# Side-chain swaps in an antibody against a DUF211 protein

The target, a DUF211 domain-containing protein from Thermofilaceae: MSARITRLLIDALKPRDVSVVEIARTLINLDSVARVEINVAEVDVKTETLKISLEGSHLDIREIEAALEKYATVIRSIDFVAAEK

The starting antibody Fv: VH: DVQLQESGPSLVKPSQTLSLTCSVTGDSITSGRWSWIRKFPGNRLEYMGYVDYSGFTFYNPSLKSRISITRDTSKNQYYLDLNSVTTEDTATYYCANPFRAYWGQGTLVTVSA VL: DIVLTQSPATLSVTPGNSVSLSCRASQSVVILLHWYQQKSHESPRLLIKYADTLLSGIPSRFRGRGRGTRFRLSINSVETEDFGMYFCQQTLEQPRTFGGGTKLEIK

Modelled complex:
Amino acid sequence: MSARITRLLIDALKPRDVSVVEIARTLINLDSVARVEINVAEVDVKTETLKISLEGSHLDIREIEAALEKYATVIRSIDFVAAEK
Amino acid sequence: DVQLQESGPSLVKPSQTLSLTCSVTGDSITSGRWSWIRKFPGNRLEYMGYVDYSGFTFYNPSLKSRISITRDTSKNQYYLDLNSVTTEDTATYYCANPFRAYWGQGTLVTVSA
Amino acid sequence: DIVLTQSPATLSVTPGNSVSLSCRASQSVVILLHWYQQKSHESPRLLIKYADTLLSGIPSRFRGRGRGTRFRLSINSVETEDFGMYFCQQTLEQPRTFGGGTKLEIK
């Protein structure tokens, strides 16, 4: 039986003209997501780096990645994972 | 084994409030999202809204002024109130946690004078 | 709202033959598209989530595919227990929306 993923910290890269508020609204509406916190860590000429903290009981990276794709936002790394039985 | 069961009246008069209860056994409603979904005659499904573990609610904008979803965690129940019903609200009402694939058996509510 | 359009509305098939059902979204749902089966007088039964992932206990004759705006559900060698309604649902945006359904019936 696979472990359940309950927390994730994701490093992601978004275009500068995309709203971090809209990303948060979309993520919190996903069925696997119970809580979202987003910190803007770095701003560059065309992009911004996001640190996205997610909590849930059965987080699914496929769902999260799909929602970020709507905003042309790519996952660069998964920096933290918590799993439970 | 998780079970969801709808209960409430099967007949409601126009302009009244439709009130249903979902009783949940085998899992706690303090975890996840607990939804109401209805199926109209002609097989059209409509997602009505949910209440989540923290008491936060979402309502379909098509129903926002008429719908209320509440819960009682001590009874492990959640509720649907739909105000000012018309015959167009005749449908089979399901309580569900779709993410976990939990569905009640459904209850037909007819709105008729 | 994201509109999901299913076709055909009705599909008649002889058991043993294979079928394919279509769901088209008015805008991309990426892979957040799910398939339900509903038989008469039963609640919906989730068959496939995230376009292509079978739920535990669902027969392998069911297969989903698609991404973006175009999705299909295939049933290889239809069995008599497969007749009923099939709905797609998207979960990318609120409100969640369902397709109008495809009725699978015996030819």
């Amino acid at each position: 039986m696979s472990a359940r993923i309950t927390r994730l910290l994701i490093d992601a890269l978004k275009p500068r003209d995309v709203s971090v508020v809209e990303i948060a609204r979309t993520l919190i509406n996903l069925d696997s997501v119970a809580r979202v916190e987003i910190n803007v860590a770095e701003v560059d000429v065309k992009t911004e780096t996001l640190k996205i903290s997610l909590e849930g009981s059965h987080l699914d990276i496929r769902e999260i990645e799909a929602a970020l794709e709507k905003y042309a936002t790519v996952i660069r790394s998964i920096d933290f994972v918590a799993a439970e039985k | 084994d998780v079970q969801l069961q709808e209960s409430g009246p099967s007949l409601v008069k126009p302009s009244q409030t439709l009130s249903l209860t979902c009783s949940v056994t085998g899992d706690s409603i303090t975890s996840g999202r607990w939804s109401w979904i209805r199926k109209f005659p002609g097989n059209r499904l409509e997602y009505m809204g949910y209440v989540d573990y923290s008491g936060f609610t979402f309502y379909n904008p098509s129903l926002k002024s008429r719908i209320s979803i509440t819960r009682d965690t001590s009874k492990n129940q959640y509720y649907l109130d739909l105000n000012s019903v018309t015959t167009e609200d005749t449908a089979t009402y399901y309580c569900a946690n779709p993410f976990r694939a939990y569905w009640g058996q459904g209850t037909l509510v007819t709105v008729s004078a | 709202d994201i509109v999901l359009t299913q076709s055909p509305a009705t599909l008649s098939v002889t058991p043993g033959n294979s079928v394919s059902l279509s769901c088209r979204a008015s805008q991309s749902v990426v892979i957040l598209l799910h398939w339900y089966q509903q038989k008469s007088h039963e609640s919906p039964r989730l068959l496939i989530k995230y376009a292509d992932t079978l739920l535990s206990g669902i027969p392998s004759r069911f297969r989903g595919r698609g991404r973006g705006t175009r999705f299909r559900l295939s049933i290889n060698s239809v069995e008599t227990e497969d007749f009923g309604m099939y709905f797609c649902q998207q979960t990318l945006e609120q409100p969640r929306t369902f397709g109008g359904g495809t009725k699978l019936e015996i030819k």

The site includes two helical stretches of the target, Thr26 to Asn29 and Arg62 to Lys70, the loops around Asp31 and His58, and Ala34 on a strand. All structures and binding effects here are computed, not measured.

Each trial alters the template, meaning the best design so far. Numbering is sequential along each chain, and residues without a heavy-chain or light-chain label belong to the target.

## Trial 1: light-chain Val30→Ile and Leu92→Trp

Light-chain Val30 rests on Ala66 and Glu69, and light-chain Leu92 on Ala67 and Lys70. Do you think Ile and Trp, respectively, push predicted affinity up or down?

Down, sharply. No reliable bound arrangement emerges. Extra bulk may crowd the helix, though neither swap can be blamed individually.

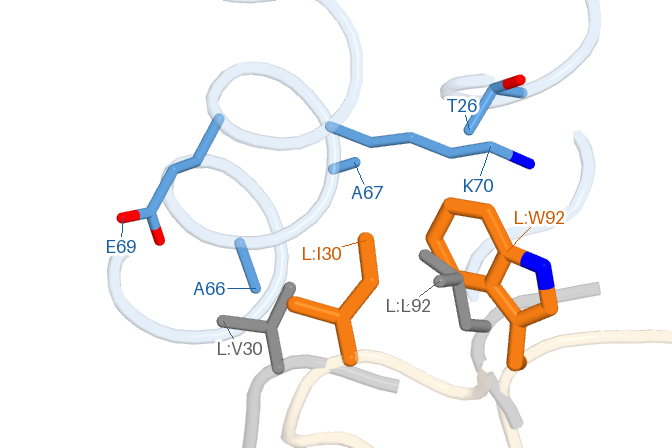
Light-chain Val30→Ile and Leu92→Trp near Ala66, Ala67, Glu69 and Lys70, with old side chains gray, new ones orange and target residues blue. Only one of the repeated predictions is pictured each time, with dashes for its possible hydrogen bonds; the text counts only contacts that most of the models share.

## Trial 2: heavy-chain Arg33→Lys

Heavy-chain Arg33 hydrogen-bonds to the backbone of Ile28 and Asn29 and forms a salt bridge with Asp31. Is predicted binding preserved, improved or reduced with Lys?

Improved, and this becomes the template. The lysine gives up the salt bridge and bonds to the backbone of Ile28, Leu30 and Val33, while light-chain Gln94 gains a bond to Asn29's backbone. A compact ammonium tip probably fits among the carbonyl oxygens better than arginine's broad, flat one.

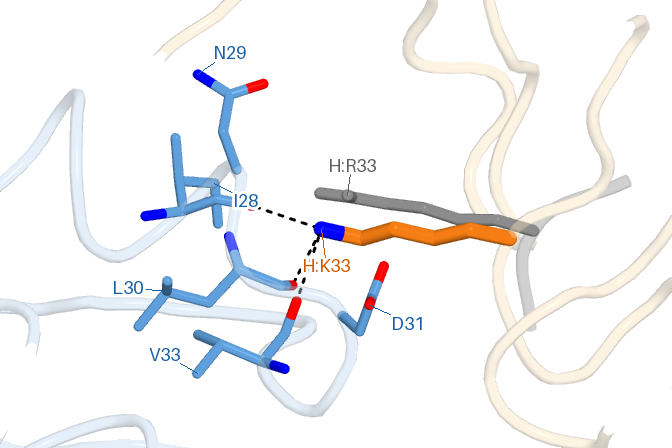
Heavy-chain Arg33→Lys beside Ile28, Leu30, Asp31 and Val33.

## Trial 3: light-chain Val30→Pro and Leu92→Gly

Light-chain Val30 and Leu92 together cover Ala66, Ala67, Glu69 and Lys70. Would Pro and Gly, respectively, be a step backward?

Yes, predicted binding worsens greatly. The proline keeps valine's contacts and adds Lys70, but the glycine only grazes Lys70. Lost cover over Ala67 or altered loop flexibility could be responsible.

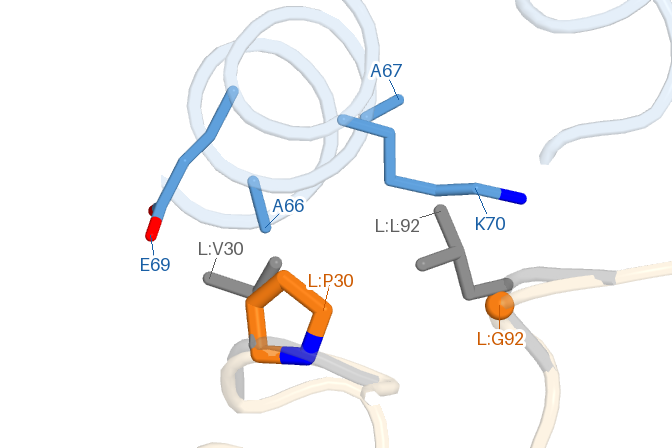
Light-chain Val30→Pro and Leu92→Gly beside Ala66, Ala67, Glu69 and Lys70.

## Trial 4: heavy-chain Lys33→Tyr

Heavy-chain Lys33 bonds to the backbone of Ile28, Leu30 and Val33. Which way would you expect Tyr to move affinity?

Far down, in the prediction, with no dependable placement of the antibody. A rigid, neutral ring is probably a poor substitute for a flexible amine among carbonyls.

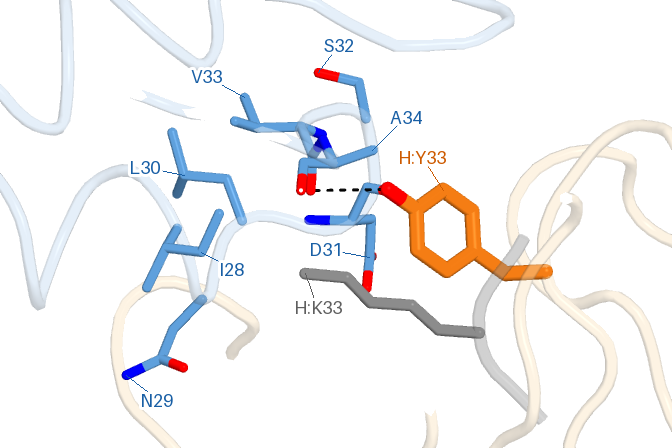
Heavy-chain Lys33→Tyr near Ile28, Leu30 and Val33.

## Trial 5: light-chain Val30→Gln

Light-chain Val30 lies against Ala66 and Glu69. Does Gln preserve, improve or reduce predicted binding?

It reduces it. The glutamine keeps Ala66 but loses Glu69, suggesting that a short nonpolar side chain sits better here than a longer polar one.

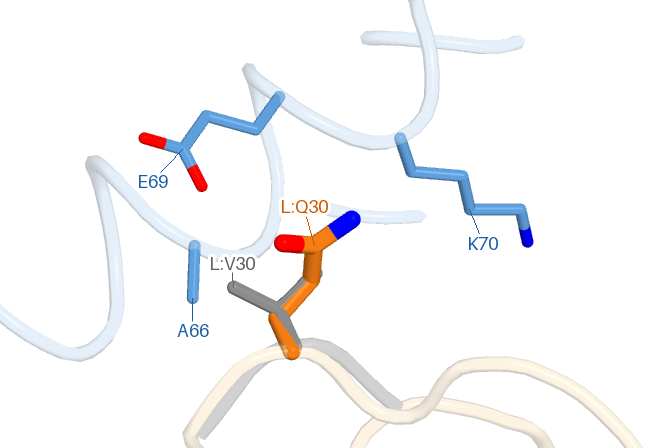
Light-chain Val30→Gln beside Ala66, Glu69 and Lys70.

## Trial 6: heavy-chain Phe99→Trp and light-chain Glu93→Asp

Heavy-chain Phe99 contacts Asp31, Ser32 and His58, while light-chain Glu93 lies against Lys70 and pairs with its charge. Would Trp and Asp, respectively, set the binder back?

No, predicted binding more or less stands still, and the template stays. The tryptophan adds Asp60 and the aspartate keeps the salt bridge, but heavy-chain Lys33 loses its bond to Leu30. Gains and losses may cancel.

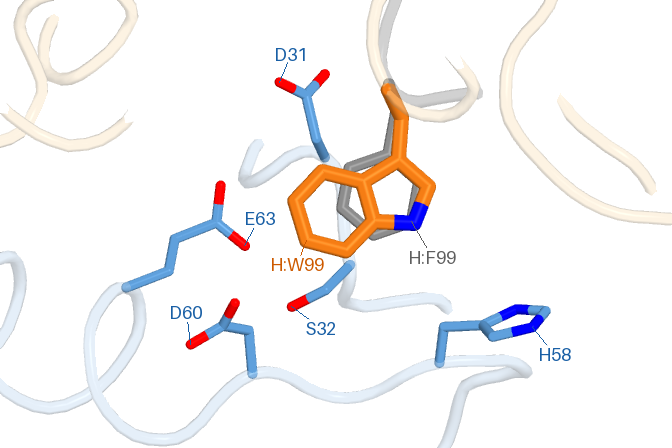
Heavy-chain Phe99→Trp near Asp31, Ser32, His58 and Asp60.

## Trial 7: heavy-chain Phe99→Ala and light-chain Gln94→Leu

Heavy-chain Phe99 touches Asp31, Ser32 and His58. Light-chain Gln94 rests on Asn29 and bonds to its backbone. What is your guess for Ala and Leu, respectively: predicted affinity up or down?

Up, and both swaps enter the template. The alanine touches only Asp31, the leucine meets Asn29 without a hydrogen bond, and heavy-chain Arg100 gains a bond to His58. Removing the ring may let the polar loops settle closer, but the leucine could equally be responsible.

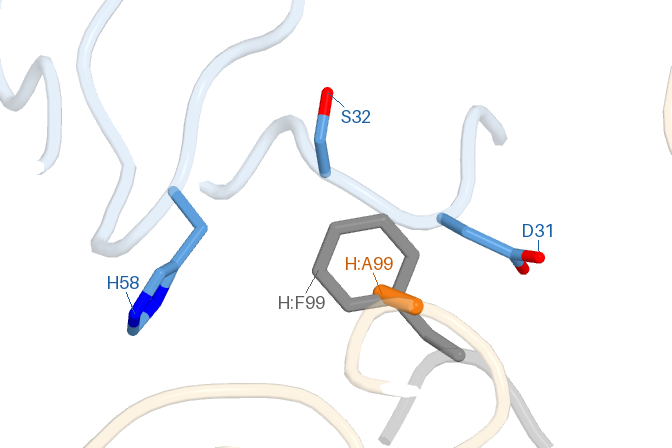
Heavy-chain Phe99→Ala near Asp31, Ser32 and His58.

## Trial 8: light-chain Arg96→Tyr

Light-chain Arg96 bonds to Asn29's backbone and forms a salt bridge with Asp31. Is modelled binding preserved, improved or reduced with Tyr?

Greatly reduced. The tyrosine keeps the backbone bond but cannot form the salt bridge, and light-chain Val30 slips off Glu69. Although the backbone of heavy-chain Ala99 now bonds to Asp31, that carboxylate seems to need a charged partner.

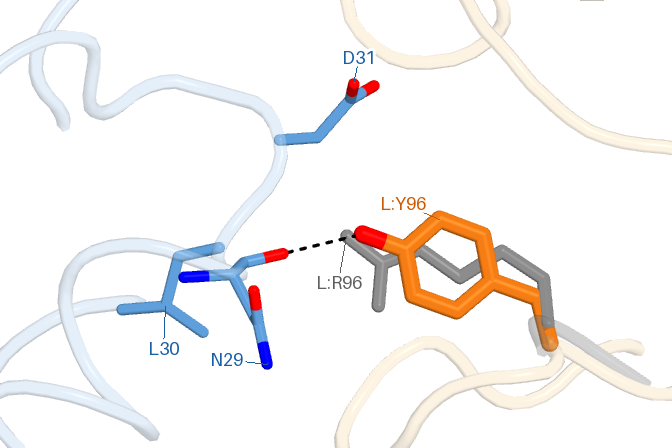
Light-chain Arg96→Tyr beside Asn29, Leu30 and Asp31.

## Trial 9: heavy-chain Lys33→Tyr on the current template

Heavy-chain Lys33 still bonds to the backbone of Ile28, Leu30 and Val33. With heavy-chain Ala99 and light-chain Leu94 present, would Tyr be a step backward?

Yes, predicted binding falls steeply. The tyrosine makes no lasting contact with the target, so the ring appears unsuited to this spot in either setting.

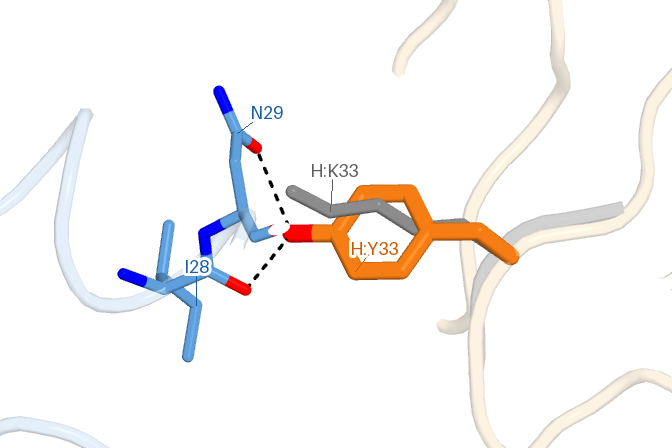
Heavy-chain Lys33→Tyr near Ile28 and Asn29, with the old binder laid onto the new pose.

## Trial 10: light-chain Arg96→Phe

Light-chain Arg96 holds Asn29's backbone and Asp31's charge. Would you say Phe raises or lowers predicted affinity?

It lowers it substantially. The ring leans on Asp31 with neither polar link, and light-chain Tyr50 loses a hydrogen bond to Asp60. Covering a carboxylate without compensating its charge is probably costly.

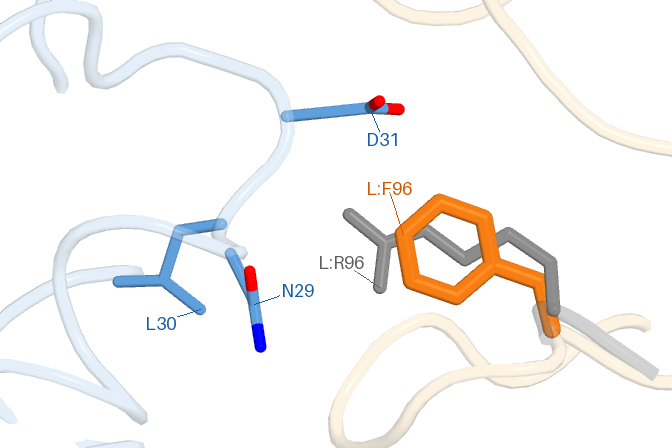
Light-chain Arg96→Phe beside Asn29, Leu30 and Asp31.

## Trial 11: light-chain Leu32→Arg and Arg96→Lys

Light-chain Leu32 sits on Glu63 and Ala66, while light-chain Arg96 engages Asn29 and Asp31. Do Arg and Lys, respectively, preserve, improve or reduce predicted binding?

They reduce it severely, leaving no trustworthy complex. The new arginine may not fit against the helix, or the lysine may fail to span both partners; this trial cannot say which.

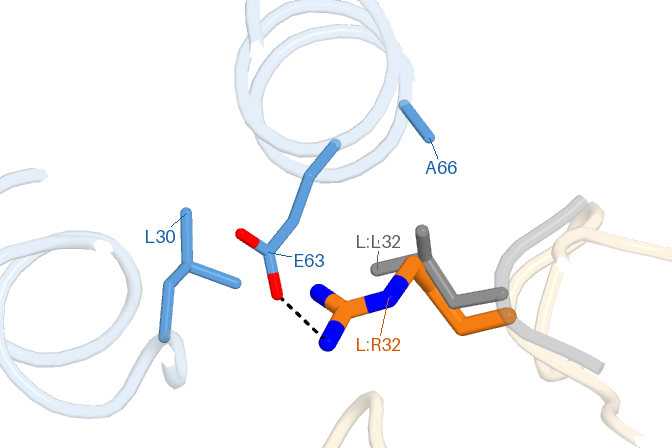
Light-chain Leu32→Arg near Leu30, Glu63 and Ala66.

## Trial 12: light-chain Ile31→Arg

Light-chain Ile31 only brushes Arg62 and Ala66. Would Arg be a step backward?

No, predicted binding is about level, and the template stays. The arginine lies on Ala66 and forms a salt bridge with Glu69. Light-chain Val30 gains Lys70, and Ala67 passes from light-chain Leu92 to light-chain Leu32. The bridge may add little because light-chain Arg67 already pairs with Glu69.

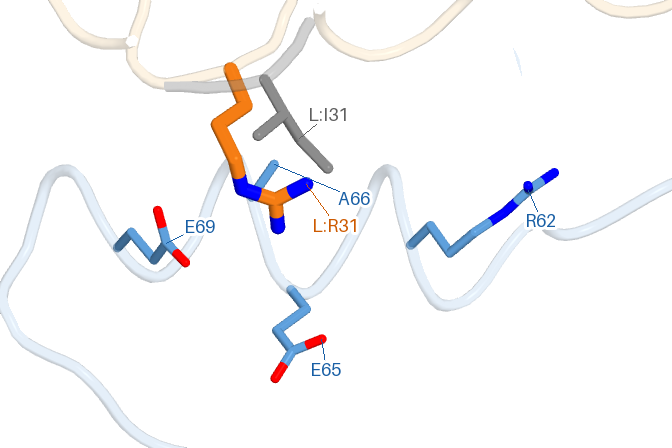
Light-chain Ile31→Arg near Arg62, Ala66 and Glu69.

## Trial 13: heavy-chain Pro98→Trp and light-chain Thr53→Val

Heavy-chain Pro98 hardly reaches Asp31, and light-chain Thr53 hydrogen-bonds to Arg62. In your view, do Trp and Val, respectively, send predicted affinity up or down?

Down. The tryptophan takes over the Asp31 contact from heavy-chain Ala99, and light-chain Val30 gains Lys70. The valine, lacking a hydroxyl, only skims Arg62. Either the lost bond or the bulk beside Asp31 could explain the decline.

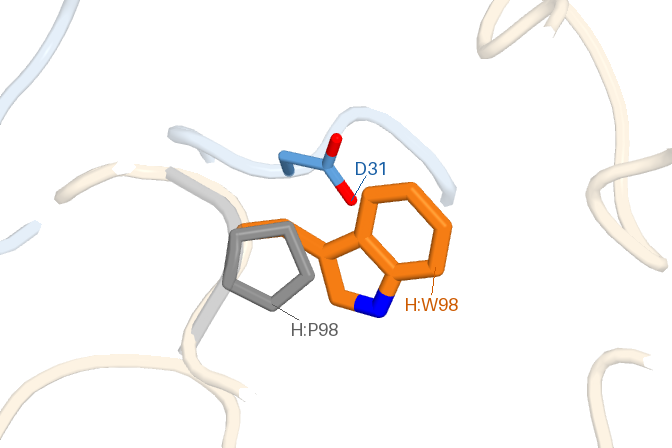
Heavy-chain Pro98→Trp beside Asp31.

## Trial 14: light-chain Thr53→Ile and Arg96→Tyr

Light-chain Thr53 bonds to Arg62, and light-chain Arg96 to Asn29 and Asp31. Is computed binding preserved, improved or reduced with Ile and Tyr, respectively?

Much reduced, with no convincing bound structure. This tyrosine was very damaging alone in trial 8, so the isoleucine's own effect remains unknown.

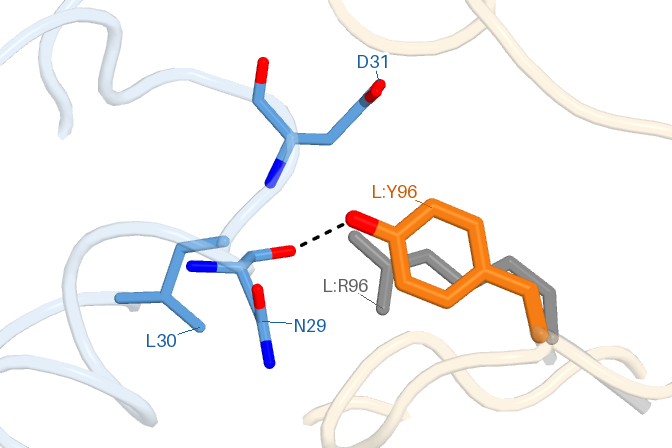
Light-chain Arg96→Tyr near Asn29, Leu30 and Asp31.

## Trial 15: heavy-chain Arg100→His

Heavy-chain Arg100 rests against His58 and hydrogen-bonds to it. Would a histidine there cost the binder ground?

No, predicted binding hardly moves, and the template stays. The new histidine has no persistent target contact, and heavy-chain Ala99 leaves Asp31. However, the backbone of heavy-chain Ser31 bonds to Ser57, while heavy-chain Tyr53 bonds to Ser32's backbone and touches Val33. These gains may compensate.

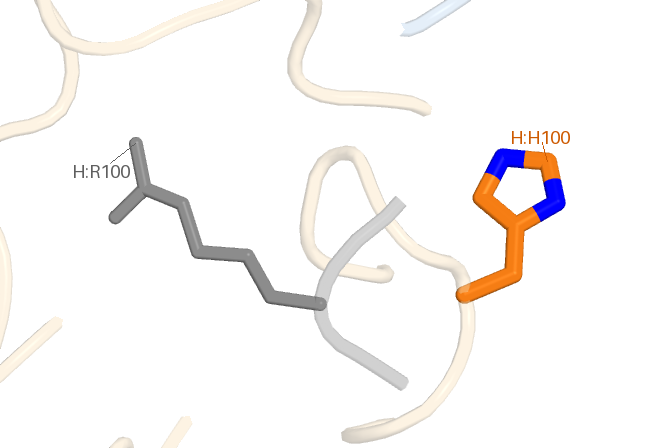
Heavy-chain Arg100→His, with the old binder laid onto the new pose and no target residue close enough to draw.

## Trial 16: heavy-chain Lys33→Gly

Heavy-chain Lys33 reaches the backbone of Ile28, Leu30 and Val33. Do you expect Gly to push affinity up or down?

Down, in the prediction, though less than tyrosine does. The glycine holds no stable contact. This suggests that the amine's bonds matter and that a ring adds a further penalty.

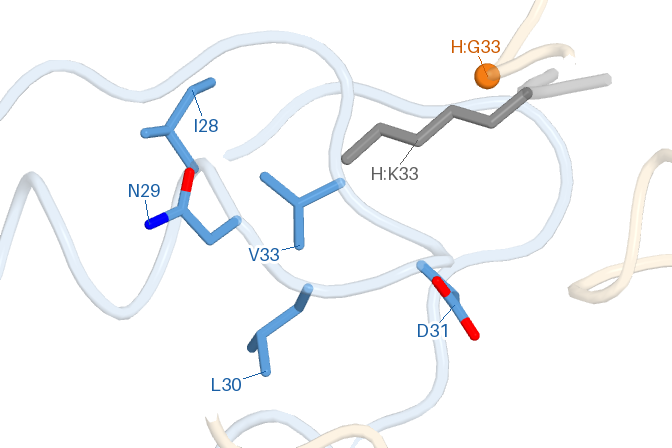
Heavy-chain Lys33→Gly near Ile28, Leu30 and Val33.

## Trial 17: light-chain Val30→Trp and Leu94→Asn

Light-chain Val30 touches Ala66 and Glu69, and light-chain Leu94 touches Asn29. Is predicted binding preserved, improved or reduced with Trp and Asn, respectively?

Strongly reduced. The tryptophan trades Ala66 for Lys70, the new asparagine adds a hydrogen bond to Asn29, and heavy-chain Tyr53 picks up Arg35. The ring may be too large to nestle against Ala66, but the contacts do not settle the cause.

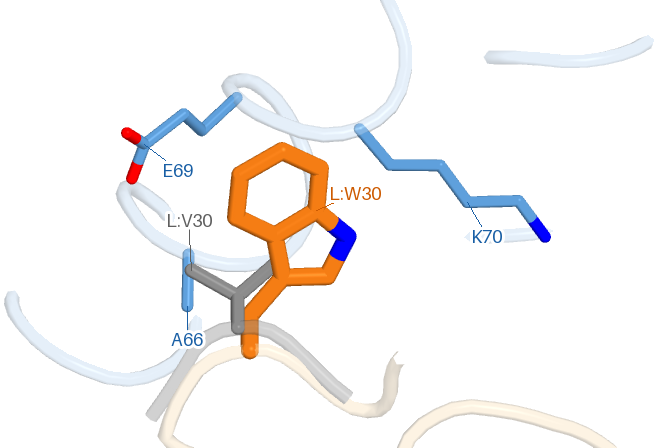
Light-chain Val30→Trp near Ala66, Glu69 and Lys70.

## The resulting design

The best design comes from trial 7 and carries heavy-chain Arg33→Lys, heavy-chain Phe99→Ala and light-chain Gln94→Leu. Its interface is modelled with confidence, and it is predicted to bind far better than the start.

Its sequences: VH: DVQLQESGPSLVKPSQTLSLTCSVTGDSITSGKWSWIRKFPGNRLEYMGYVDYSGFTFYNPSLKSRISITRDTSKNQYYLDLNSVTTEDTATYYCANPARAYWGQGTLVTVSA VL: DIVLTQSPATLSVTPGNSVSLSCRASQSVVILLHWYQQKSHESPRLLIKYADTLLSGIPSRFRGRGRGTRFRLSINSVETEDFGMYFCQQTLELPRTFGGGTKLEIK

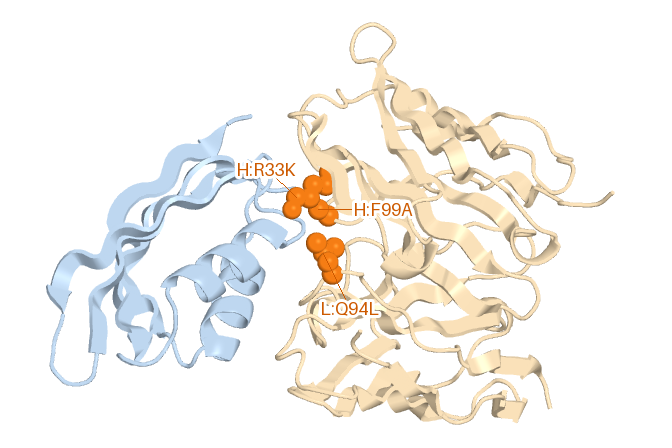
The whole final complex, with the target pale blue, the binder pale orange and side chains that differ from the start as orange spheres.

## What this target wants

The predictions favor two positive anchors at the stretch from Ile28 to Val33: heavy-chain Lys33 for the backbone carbonyls, and light-chain Arg96 for Asn29 and Asp31. Nearby, they favor small heavy-chain Ala99 together with nonpolar light-chain Leu94, although only the pair was tested.

Along the helix bearing Ala66 and Ala67, they favor keeping the aliphatic light-chain Val30, Leu32 and Leu92, with the clearest evidence for the valine. Polar partners surround this patch in the best design: light-chain Tyr50 for Asp60, light-chain Thr53 for Arg62, light-chain Arg67 for Glu69 and light-chain Glu93 for Lys70. None of these four was changed alone.

The predictions argue against aromatic rings at either anchor, and against removing the lysine's side chain. They also give no reason to chase extra contacts, since an added salt bridge to Glu69 and a larger ring at heavy-chain position 99 both appear in designs that merely match their template.